# HicA toxin: an antibody Fv and its interface, change by change

The target is HicA, a bacterial addiction module toxin.

Target sequence: MAKLPVISGAEAVKTFERAGWRRDRQRGSHVVMLKKGEMASLSVPQHRELAPGTLRSLIRAARMTVDEFADLL

Starting Fv, heavy chain (HC) and light chain (LC), each numbered sequentially: VH: EVQLVESGGGLVQPKGSLKLSCAASGFIFSYYLMNWVRQAPGKGLEWVARIDFKSDGLATYYADSVKDRFTISRDDSQSMLYLQMNNLKTEDTAMYYCVRRRVIILGRLRAIVLEYWGQGTLVTVSA VL: DIQMTQSTSSLSASLGDRVTISCRASQDIYNYLNWYQQKPDGTVKVLIYYANNLYSGVPSRFSGSGSGTDYSLTISNLEQEDIATYFCQQYSDNSYTFGGGTKLEIK

Structure prediction before any mutation:
């Protein structure tokens, strides 16, 4: 249930797009994403492999469960 | 709890048309790839069609047996999945199920299962 | 579409038996194969995913094996509740093909 996928920053951006987030801008190696009705933004590092803690924090900020995130892959 | 309720089945003549609906609840519908699977009486399960996410361009995929006759579509704002069936044949007679996938993480691999099934709606194509 | 063949369409066994149900793909499917159980009332449940992984809540008497084009489901210590039809299903391409099914009866 709490198993995180091993994915890149680019894969995470695509997955958040499937959840209704849109790319707003790029800030160096990070893609900033926004979603209508959400107060927080996401700052997704474009690493080849995201650290598990980073991915978990992004999923939480997106107000998603890990299972919901996985189902979008 | 995930619920999928199909409707729109019935009796139709060959070469006729029918549109099936599936009302989804208990999950965020737009987060999921959706499928139709059918089962002819006394026969096995047959995957019919799948529709991707809106952000991926709503790509659609069909079994060879229904290609160019059936159209899968979705309305994420109403949490509805549809199957438009045209030029129906007697071999299209079946119970039609709305099916949602689940993704299971296996380290770097991803497994896909067809876990959630509706109760089905019966389509009978007969002269 | 990839063809999935279950050569045995029905089989009869006794309580406590071990049975093996076979499934063959028309090409390599790289373990992208699931096993499903359909009860007589029509209810479908996942048993095995990715060829040999037991799905949550499924009794350990079920197991999967195989690779390449040849896959098997083994049911040990058959119980009355195992009366069902068993389907393999591949997802290695876009055409999520099922096998024809194997109906299991307990005599």
């Amino acid at each position: 249930m709490a198993k995180l996928p091993v994915i890149s920053g680019a894969e995470a951006v695509k997955t958040f797009e499937r959840a209704g987030w849109r790319r707003d801008r790029q800030r160096g190696s990070h893609v900033v994403m926004l979603k209508k009705g959400e107060m927080a933004s996401l700052s997704v590092p474009q690493h080849r492999e995201l650290a598990p803690g980073t991915l978990r924090s992004l999923i939480r900020a997106a107000r998603m469960t890990v299972d919901e995130f996985a189902d979008l892959l | 709890e995930v619920q999928l309720v199909e409707s729109g089945g019935g009796l139709v003549q060959p070469k006729g048309s029918l549109k099936l609906s599936c009302a989804a609840s208990g999950f965020i519908f737009s987060y999921y790839l959706m499928n139709w699977v059918r089962q002819a009486p006394g026969k096995g399960l047959e995957w019919v069609a799948r529709i991707d996410f809106k952000s991926d361009g709503l790509a659609t995929y069909y079994a060879d047996s229904v290609k160019d006759r059936f159209t899968i579509s979705r309305d994420d704002s109403q949490s509805m999945l549809y199957l438009q069936m045209n030029n129906l044949k007697t071999e299209d007679t079946a119970m039609y199920y709305c099916v949602r996938r689940r993704v299971i993480i296996l380290g770097r691999l991803r497994a896909i299962v067809l876990e959630y099934w509706g109760q089905g709606t019966l389509v009978t194509v007969s002269a | 579409d990839i063809q999935m063949t279950q050569s045995t369409s029905s089989l009869s066994a006794s309580l406590g038996d071990r049975v093996t149900i076979s499934c063959r793909a028309s090409q390599d499917i790289y373990n992208y194969l699931n096993w499903y159980q359909q009860k007589p009332d029509g209810t479908v449940k996942v048993l095995i995913y990715y060829a040999n992984n037991l799905y949550s809540g499924v009794p350990s008497r079920f197991s999967g094996s195989g690779s390449g084009t040849d896959y098997s489901l083994t049911i040990s210590n058959l119980e009355q509740e195992d009366i069902a039809t068993y389907f393999c299903q591949q997802y290695s391409d876009n055409s999520y093909t099922f096998g024809g099914g194997t109906k299991l009866e307990i005599k």

Both the structures and the binding effects described here were computed from models, and none of them has been tested in the lab.

## CDR-H1 and the acidic end of the HicA helix

The first mutant carried one change, HC Y32S in CDR-H1. In the baseline, here the starting Fv, HC Tyr32 hydrogen-bonded to HicA Asp71 and packed against it. Serine kept a hydroxyl but gave up the aromatic ring.

The predicted effect of Y32S was neutral for binding, and the baseline stayed as it was. HC Ser32 made no steady contact with HicA. Elsewhere, HC Arg102 formed salt bridges with HicA Asp67 and Asp71, and HC Ser55 packed on HicA Arg18. These new contacts may have made up for the lost tyrosine.

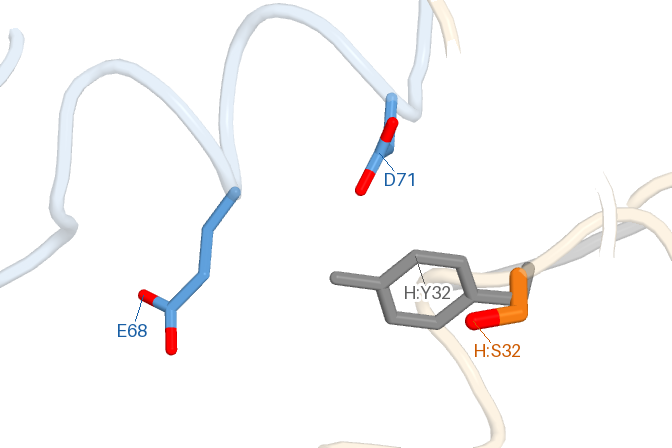
HC Y32S near HicA Glu68 and Asp71, with the old side chain in gray, the new one in orange and the target's residues in blue. The close-ups each come from a single predicted structure, whose polar contacts are dashed; the discussion ignores those that don't recur across predictions.

The next mutant paired HC Y32L with HC G107L. Tyr32 had the same Asp71 contacts as before, while Gly107, in CDR-H3, only grazed HicA Val6.

Binding of HicA after Y32L and G107L was predicted to have deteriorated severely, so the baseline was kept. HC Leu32 turned to HicA Leu72, and HC Leu107 touched Val6 no more than glycine had. HC Tyr31 next door lost its packing on HicA Met64, Glu68 and Leu72, which probably cost more than the leucine gained. The pair was not separated, so neither change can be blamed alone.

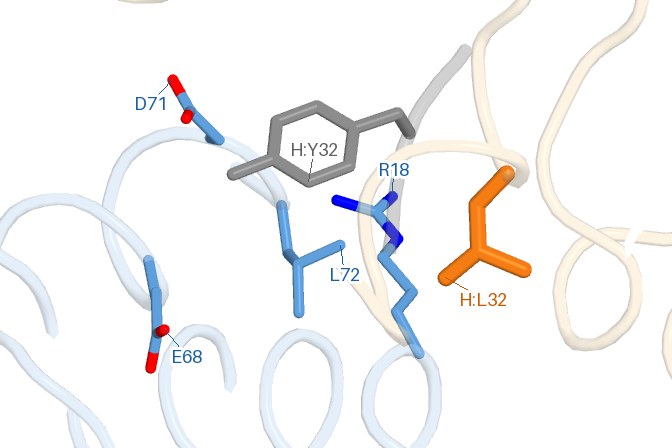
HC Y32L with HicA Arg18, Glu68, Asp71 and Leu72.

Another mutant combined HC S30E in CDR-H1 with HC V103K in CDR-H3. Ser30 made only marginal contact with HicA Arg18. Val103 packed on HicA Ala70 and Asp71, and its backbone hydrogen-bonded to Asp71.

The S30E and V103K variant was predicted to bind the target worse, and it was not carried forward. HC Glu30 found no steady contact. HC Lys103 still packed on Ala70 and Asp71, and its side chain hydrogen-bonded to the backbone of HicA Leu73. However, the contacts of HC Tyr32, Arg100 and Val103 with Asp71 were reduced, and HC Arg101 lost its hydrogen bond to Leu73. Those polar losses likely outweighed the gains, which included a hydrogen bond from HC Tyr31 to HicA Lys35.

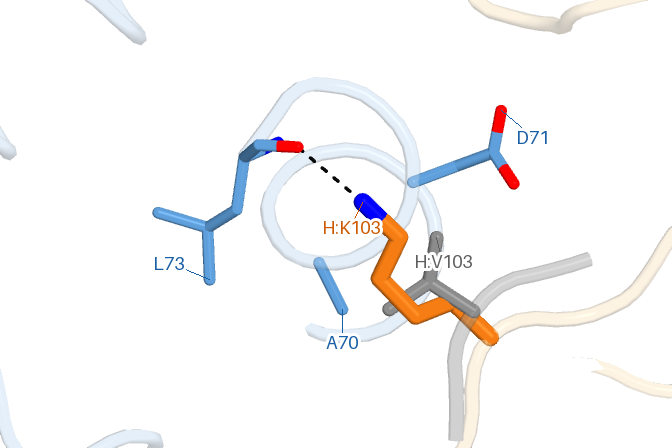
HC V103K with HicA Ala70, Asp71 and Leu73.

## CDR-H2 over HicA Arg18

HC S55T in CDR-H2 was then tried with HC R102Y in CDR-H3. Ser55 lay at the edge of HicA Glu17 and Arg18, and Arg102 was just within reach of Asp71.

When S55T and R102Y were introduced into the baseline, predicted binding declined sharply, and the baseline did not move. The model could not place this variant reliably, so its contacts cannot be read. Tyrosine at HC 102 removed a positive charge close to an acidic residue, which may have contributed, but the two changes were not told apart.

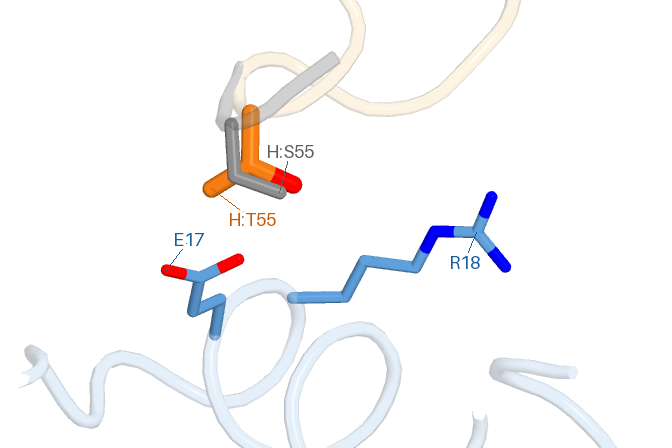
HC S55T with HicA Glu17 and Arg18.

The mutant after that joined HC Y31W in CDR-H1 to HC S55V in CDR-H2. Tyr31 packed on HicA Ala19, Met64, Glu68 and Leu72, while Ser55 had only its slight touch on Glu17 and Arg18.

The predicted effect of Y31W with S55V was favorable for binding, and this variant became the new baseline. HC Trp31 kept all four packing partners and added a side-chain hydrogen bond to the backbone of Ala19. HC Val55 now packed properly on Glu17 and Arg18. The larger aromatic ring and the more hydrophobic side chain plausibly covered more of the surface, though their shares are unknown.

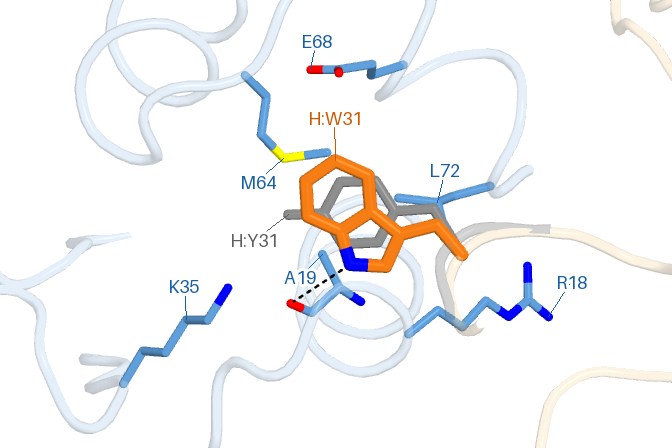
HC Y31W with HicA Arg18, Ala19, Lys35, Met64, Glu68 and Leu72.

On this baseline, HC Y32G was combined with HC F53S. Tyr32 still held Asp71, and Phe53 in CDR-H2 packed on HicA Arg18 and Leu72.

Binding of HicA after Y32G and F53S was predicted to have deteriorated greatly, and both changes were dropped. No trustworthy placement came out of the model. Two aromatic side chains had been removed at once, which probably left this patch poorly filled. Y32S alone had been roughly neutral on the earlier baseline, so Phe53 is a suspect, but not a proven one.

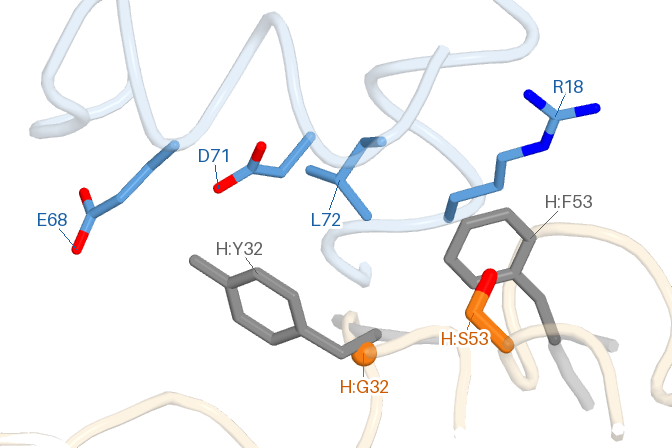
HC F53S and Y32G, laid onto the earlier design's pose, with HicA Arg18, Glu68, Asp71 and Leu72.

## CDR-L3

A light-chain mutant carried LC S95L alone. LC Ser95 made no steady contact with HicA.

The S95L variant was predicted to bind the target about as well as the baseline, which was left unchanged. LC Leu95 made no contact either, so the flat result fits a position away from the interface.

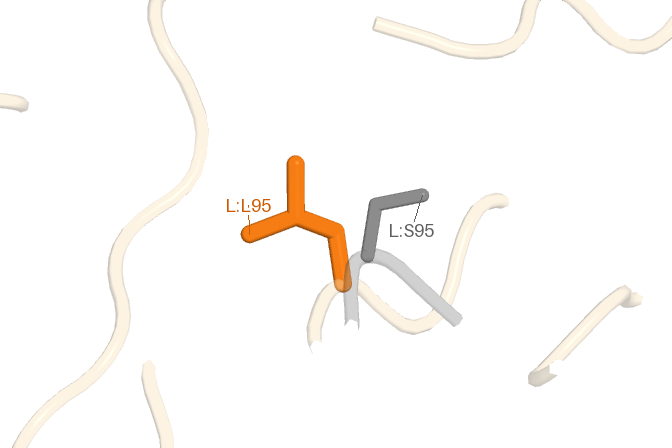
LC S95L in CDR-L3, with no HicA residue close enough to be drawn.

## CDR-H3 from HicA Val6 to Leu73

HC S30D was next paired with HC R108L. Ser30 barely reached Arg18, whereas Arg108 packed on HicA Val6 and formed a salt bridge with HicA Glu49.

When S30D and R108L were introduced into the baseline, predicted binding fell heavily, and neither was kept. HC Asp30 touched Arg18 as lightly as serine had. HC Leu108 kept the packing on Val6 but, being uncharged, could not pair with Glu49. Losing that salt bridge is the likeliest visible cause, although Asp30 was never tested alone.

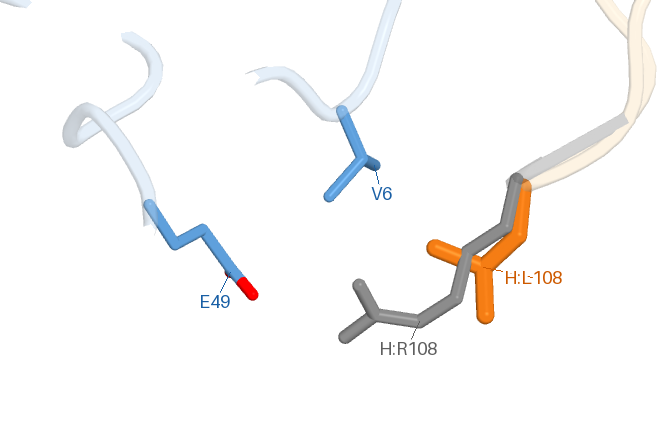
HC R108L with HicA Val6 and Glu49.

HC V103H and HC R110I came together in the following mutant. Val103 packed on Ala70 and Asp71 and hydrogen-bonded to Asp71 through its backbone. Arg110 formed a salt bridge with HicA Glu11 and packed on Leu73.

The predicted effect of V103H with R110I was strongly unfavorable for binding, so the baseline held. The modelled complex was too uncertain to show new contacts. Isoleucine cannot replace arginine's charge opposite Glu11, a plausible part of the loss, but His103 may have contributed too.

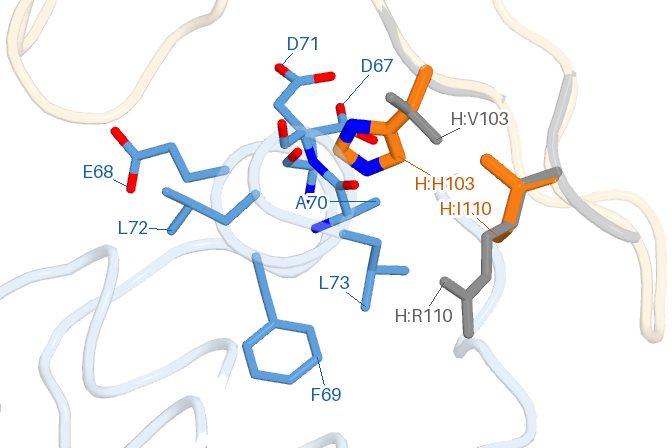
HC V103H and R110I, laid onto the earlier design's pose, with HicA Asp67, Glu68, Phe69, Ala70, Asp71, Leu72 and Leu73.

HC I112E was tried by itself. Ile112 sat in CDR-H3 without steadily touching HicA.

Binding of HicA after I112E was predicted to have deteriorated severely, and isoleucine stayed. The pose was again unreliable. Direct contacts do not explain the result; a charge in place of a hydrophobic side chain may have upset the loop itself.

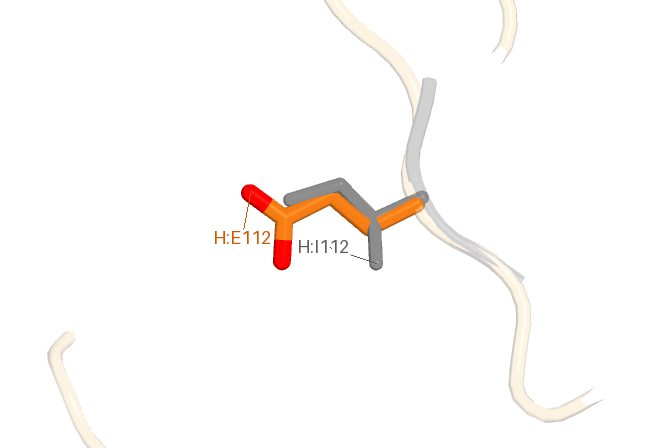
HC I112E in CDR-H3, laid onto the earlier design's pose, with no HicA residue close enough to be drawn.

HC R101S and HC I105D formed the next pair. The Arg101 side chain hydrogen-bonded to the backbone of Asp71 and Leu73, and Ile105 packed on HicA Lys3, Pro5 and Ala70.

The R101S and I105D variant was predicted to bind the target far worse and was set aside. Its placement was not dependable. Aspartate put a charge where a hydrophobic side chain had met Pro5 and Ala70, a likely mismatch, but the shorter Ser101 could have hurt as well.

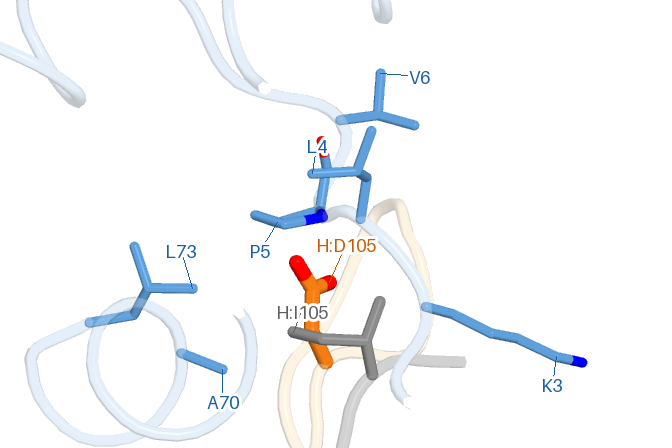
HC I105D, laid onto the earlier design's pose, with HicA Lys3, Leu4, Pro5, Val6, Ala70 and Leu73.

## CDR-H2 again, with HC Ile105

HC D52L was a single change in CDR-H2. Asp52 had no steady contact with HicA.

When D52L was introduced into the baseline, predicted binding improved, and Leu52 joined the new baseline. Leucine made no steady contact either, so the contacts leave the gain unexplained.

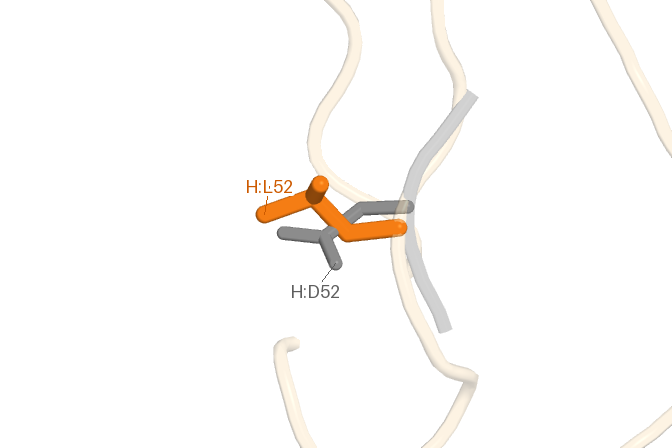
HC D52L in CDR-H2, with no HicA residue close enough to be drawn.

HC F53E was then combined with HC I105V. Phe53 packed on Arg18 and Leu72, and Ile105 on Lys3, Pro5 and Ala70.

The predicted effect of F53E with I105V was markedly unfavorable for binding, and the baseline was retained. No reliable pose was obtained. Glutamate might have attracted Arg18, but it lacked the aromatic surface that had covered Leu72, which may explain part of the drop. The milder trim from isoleucine to valine was not tested separately.

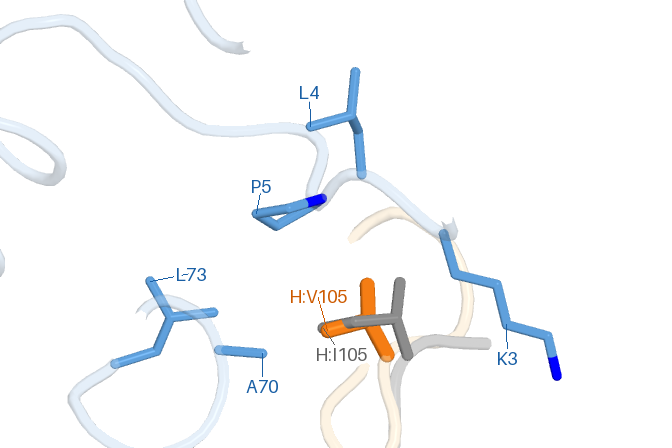
HC I105V with HicA Lys3, Leu4, Pro5, Ala70 and Leu73.

## The end of CDR-H3 and CDR-L1

HC E115G, late in CDR-H3, was paired with LC Y32R in CDR-L1. Neither original residue steadily touched HicA.

Binding of HicA after E115G and LC Y32R was predicted to have improved, and both changes entered the new baseline. HC Gly115 and LC Arg32 still made no steady contact, and HC Tyr32 even lost its hydrogen bond to Asp71 while continuing to pack there. The contacts do not account for the gain, nor say which change brought it.

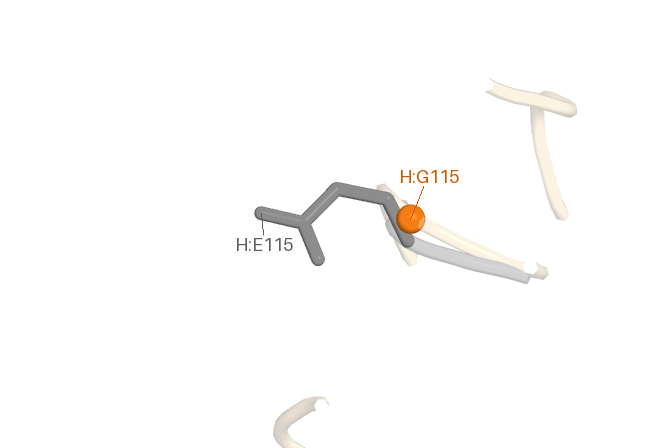
HC E115G in CDR-H3, with no HicA residue close enough to be drawn.

## HC Phe53, Arg108 and the loop edges

HC F53L was tested with HC R108S. Phe53 packed on Arg18 and Leu72; Arg108 packed on Val6 and paired with Glu49.

The F53L and R108S variant was predicted to bind the target much worse, and the baseline stood. HC Leu53 only skimmed Arg18 and Leu72, and HC Ser108 reached nothing steadily. HC Trp31 also lost its hydrogen bond to Ala19, Val55 its packing on Glu17, and Arg101 its hydrogen bond to Leu73. Two smaller side chains probably left too little contact, though their effects cannot be split.

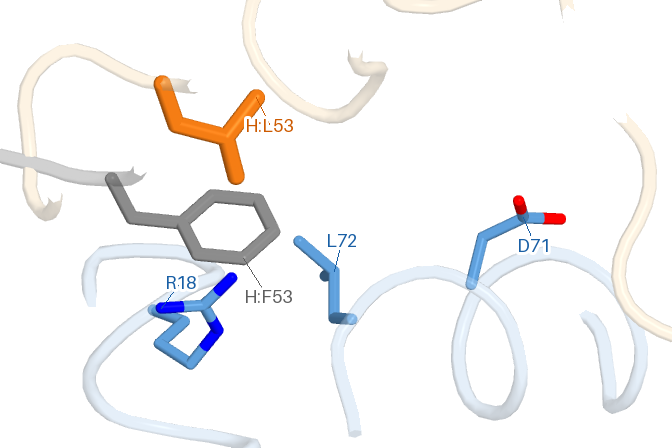
HC F53L with HicA Arg18, Asp71 and Leu72.

HC S30R accompanied HC G107F in another mutant. Ser30 and Gly107 had only faint contacts, with Arg18 and Val6 respectively.

When S30R and G107F were introduced into the baseline, predicted binding declined, and neither was adopted. HC Arg30 came close to HicA Lys35, and repulsion between the two positive charges may have contributed. HC Phe107 gained nothing visible on Val6.

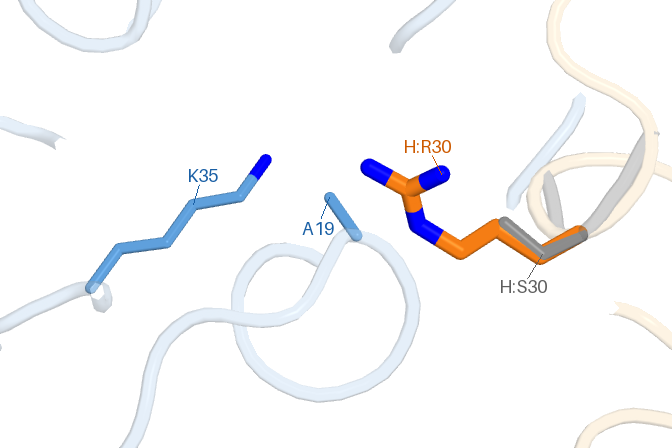
HC S30R with HicA Ala19 and Lys35.

The best design overall was therefore the baseline carrying HC Y31W, D52L, S55V and E115G with LC Y32R. It was predicted to bind far better than the starting Fv.

Final Fv: VH: EVQLVESGGGLVQPKGSLKLSCAASGFIFSWYLMNWVRQAPGKGLEWVARILFKVDGLATYYADSVKDRFTISRDDSQSMLYLQMNNLKTEDTAMYYCVRRRVIILGRLRAIVLGYWGQGTLVTVSA VL: DIQMTQSTSSLSASLGDRVTISCRASQDIYNRLNWYQQKPDGTVKVLIYYANNLYSGVPSRFSGSGSGTDYSLTISNLEQEDIATYFCQQYSDNSYTFGGGTKLEIK

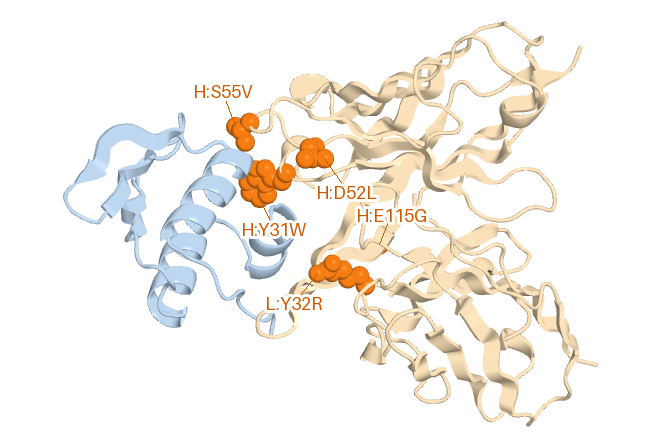
The whole final complex, with HicA in pale blue, the Fv in pale orange and the changed side chains as orange spheres.

## What HicA wants from a binder

The predictions favor a heavy-chain interface built on aromatic, hydrophobic and positively charged side chains. At HC 31, a large aromatic suits Ala19, Met64, Glu68 and Leu72; tryptophan came out ahead, together with valine at HC 55 over Glu17 and Arg18. Phe53 is best kept, since serine, glutamate and leucine all appeared in losing pairs. Tyr32 looks more forgiving: serine alone was about neutral, and the final design lacks its hydrogen bond.

In CDR-H3, the predictions favor arginine at 108 and 110, facing Glu49 and Glu11, and at 101, reaching the backbone of Asp71 and Leu73. They also favor hydrophobic residues at 103 and 105, against Ala70 and its neighbors. The evidence for each comes from paired changes, so it remains provisional.

Charged residues at HC 30 and bulky ones at HC 107 are best avoided, with the same caution. Glutamate at HC 112 is a clearer warning, having failed alone. Positions without direct contact still matter: D52L helped by itself, and HC E115G with LC Y32R helped as a pair, for reasons the contacts do not reveal.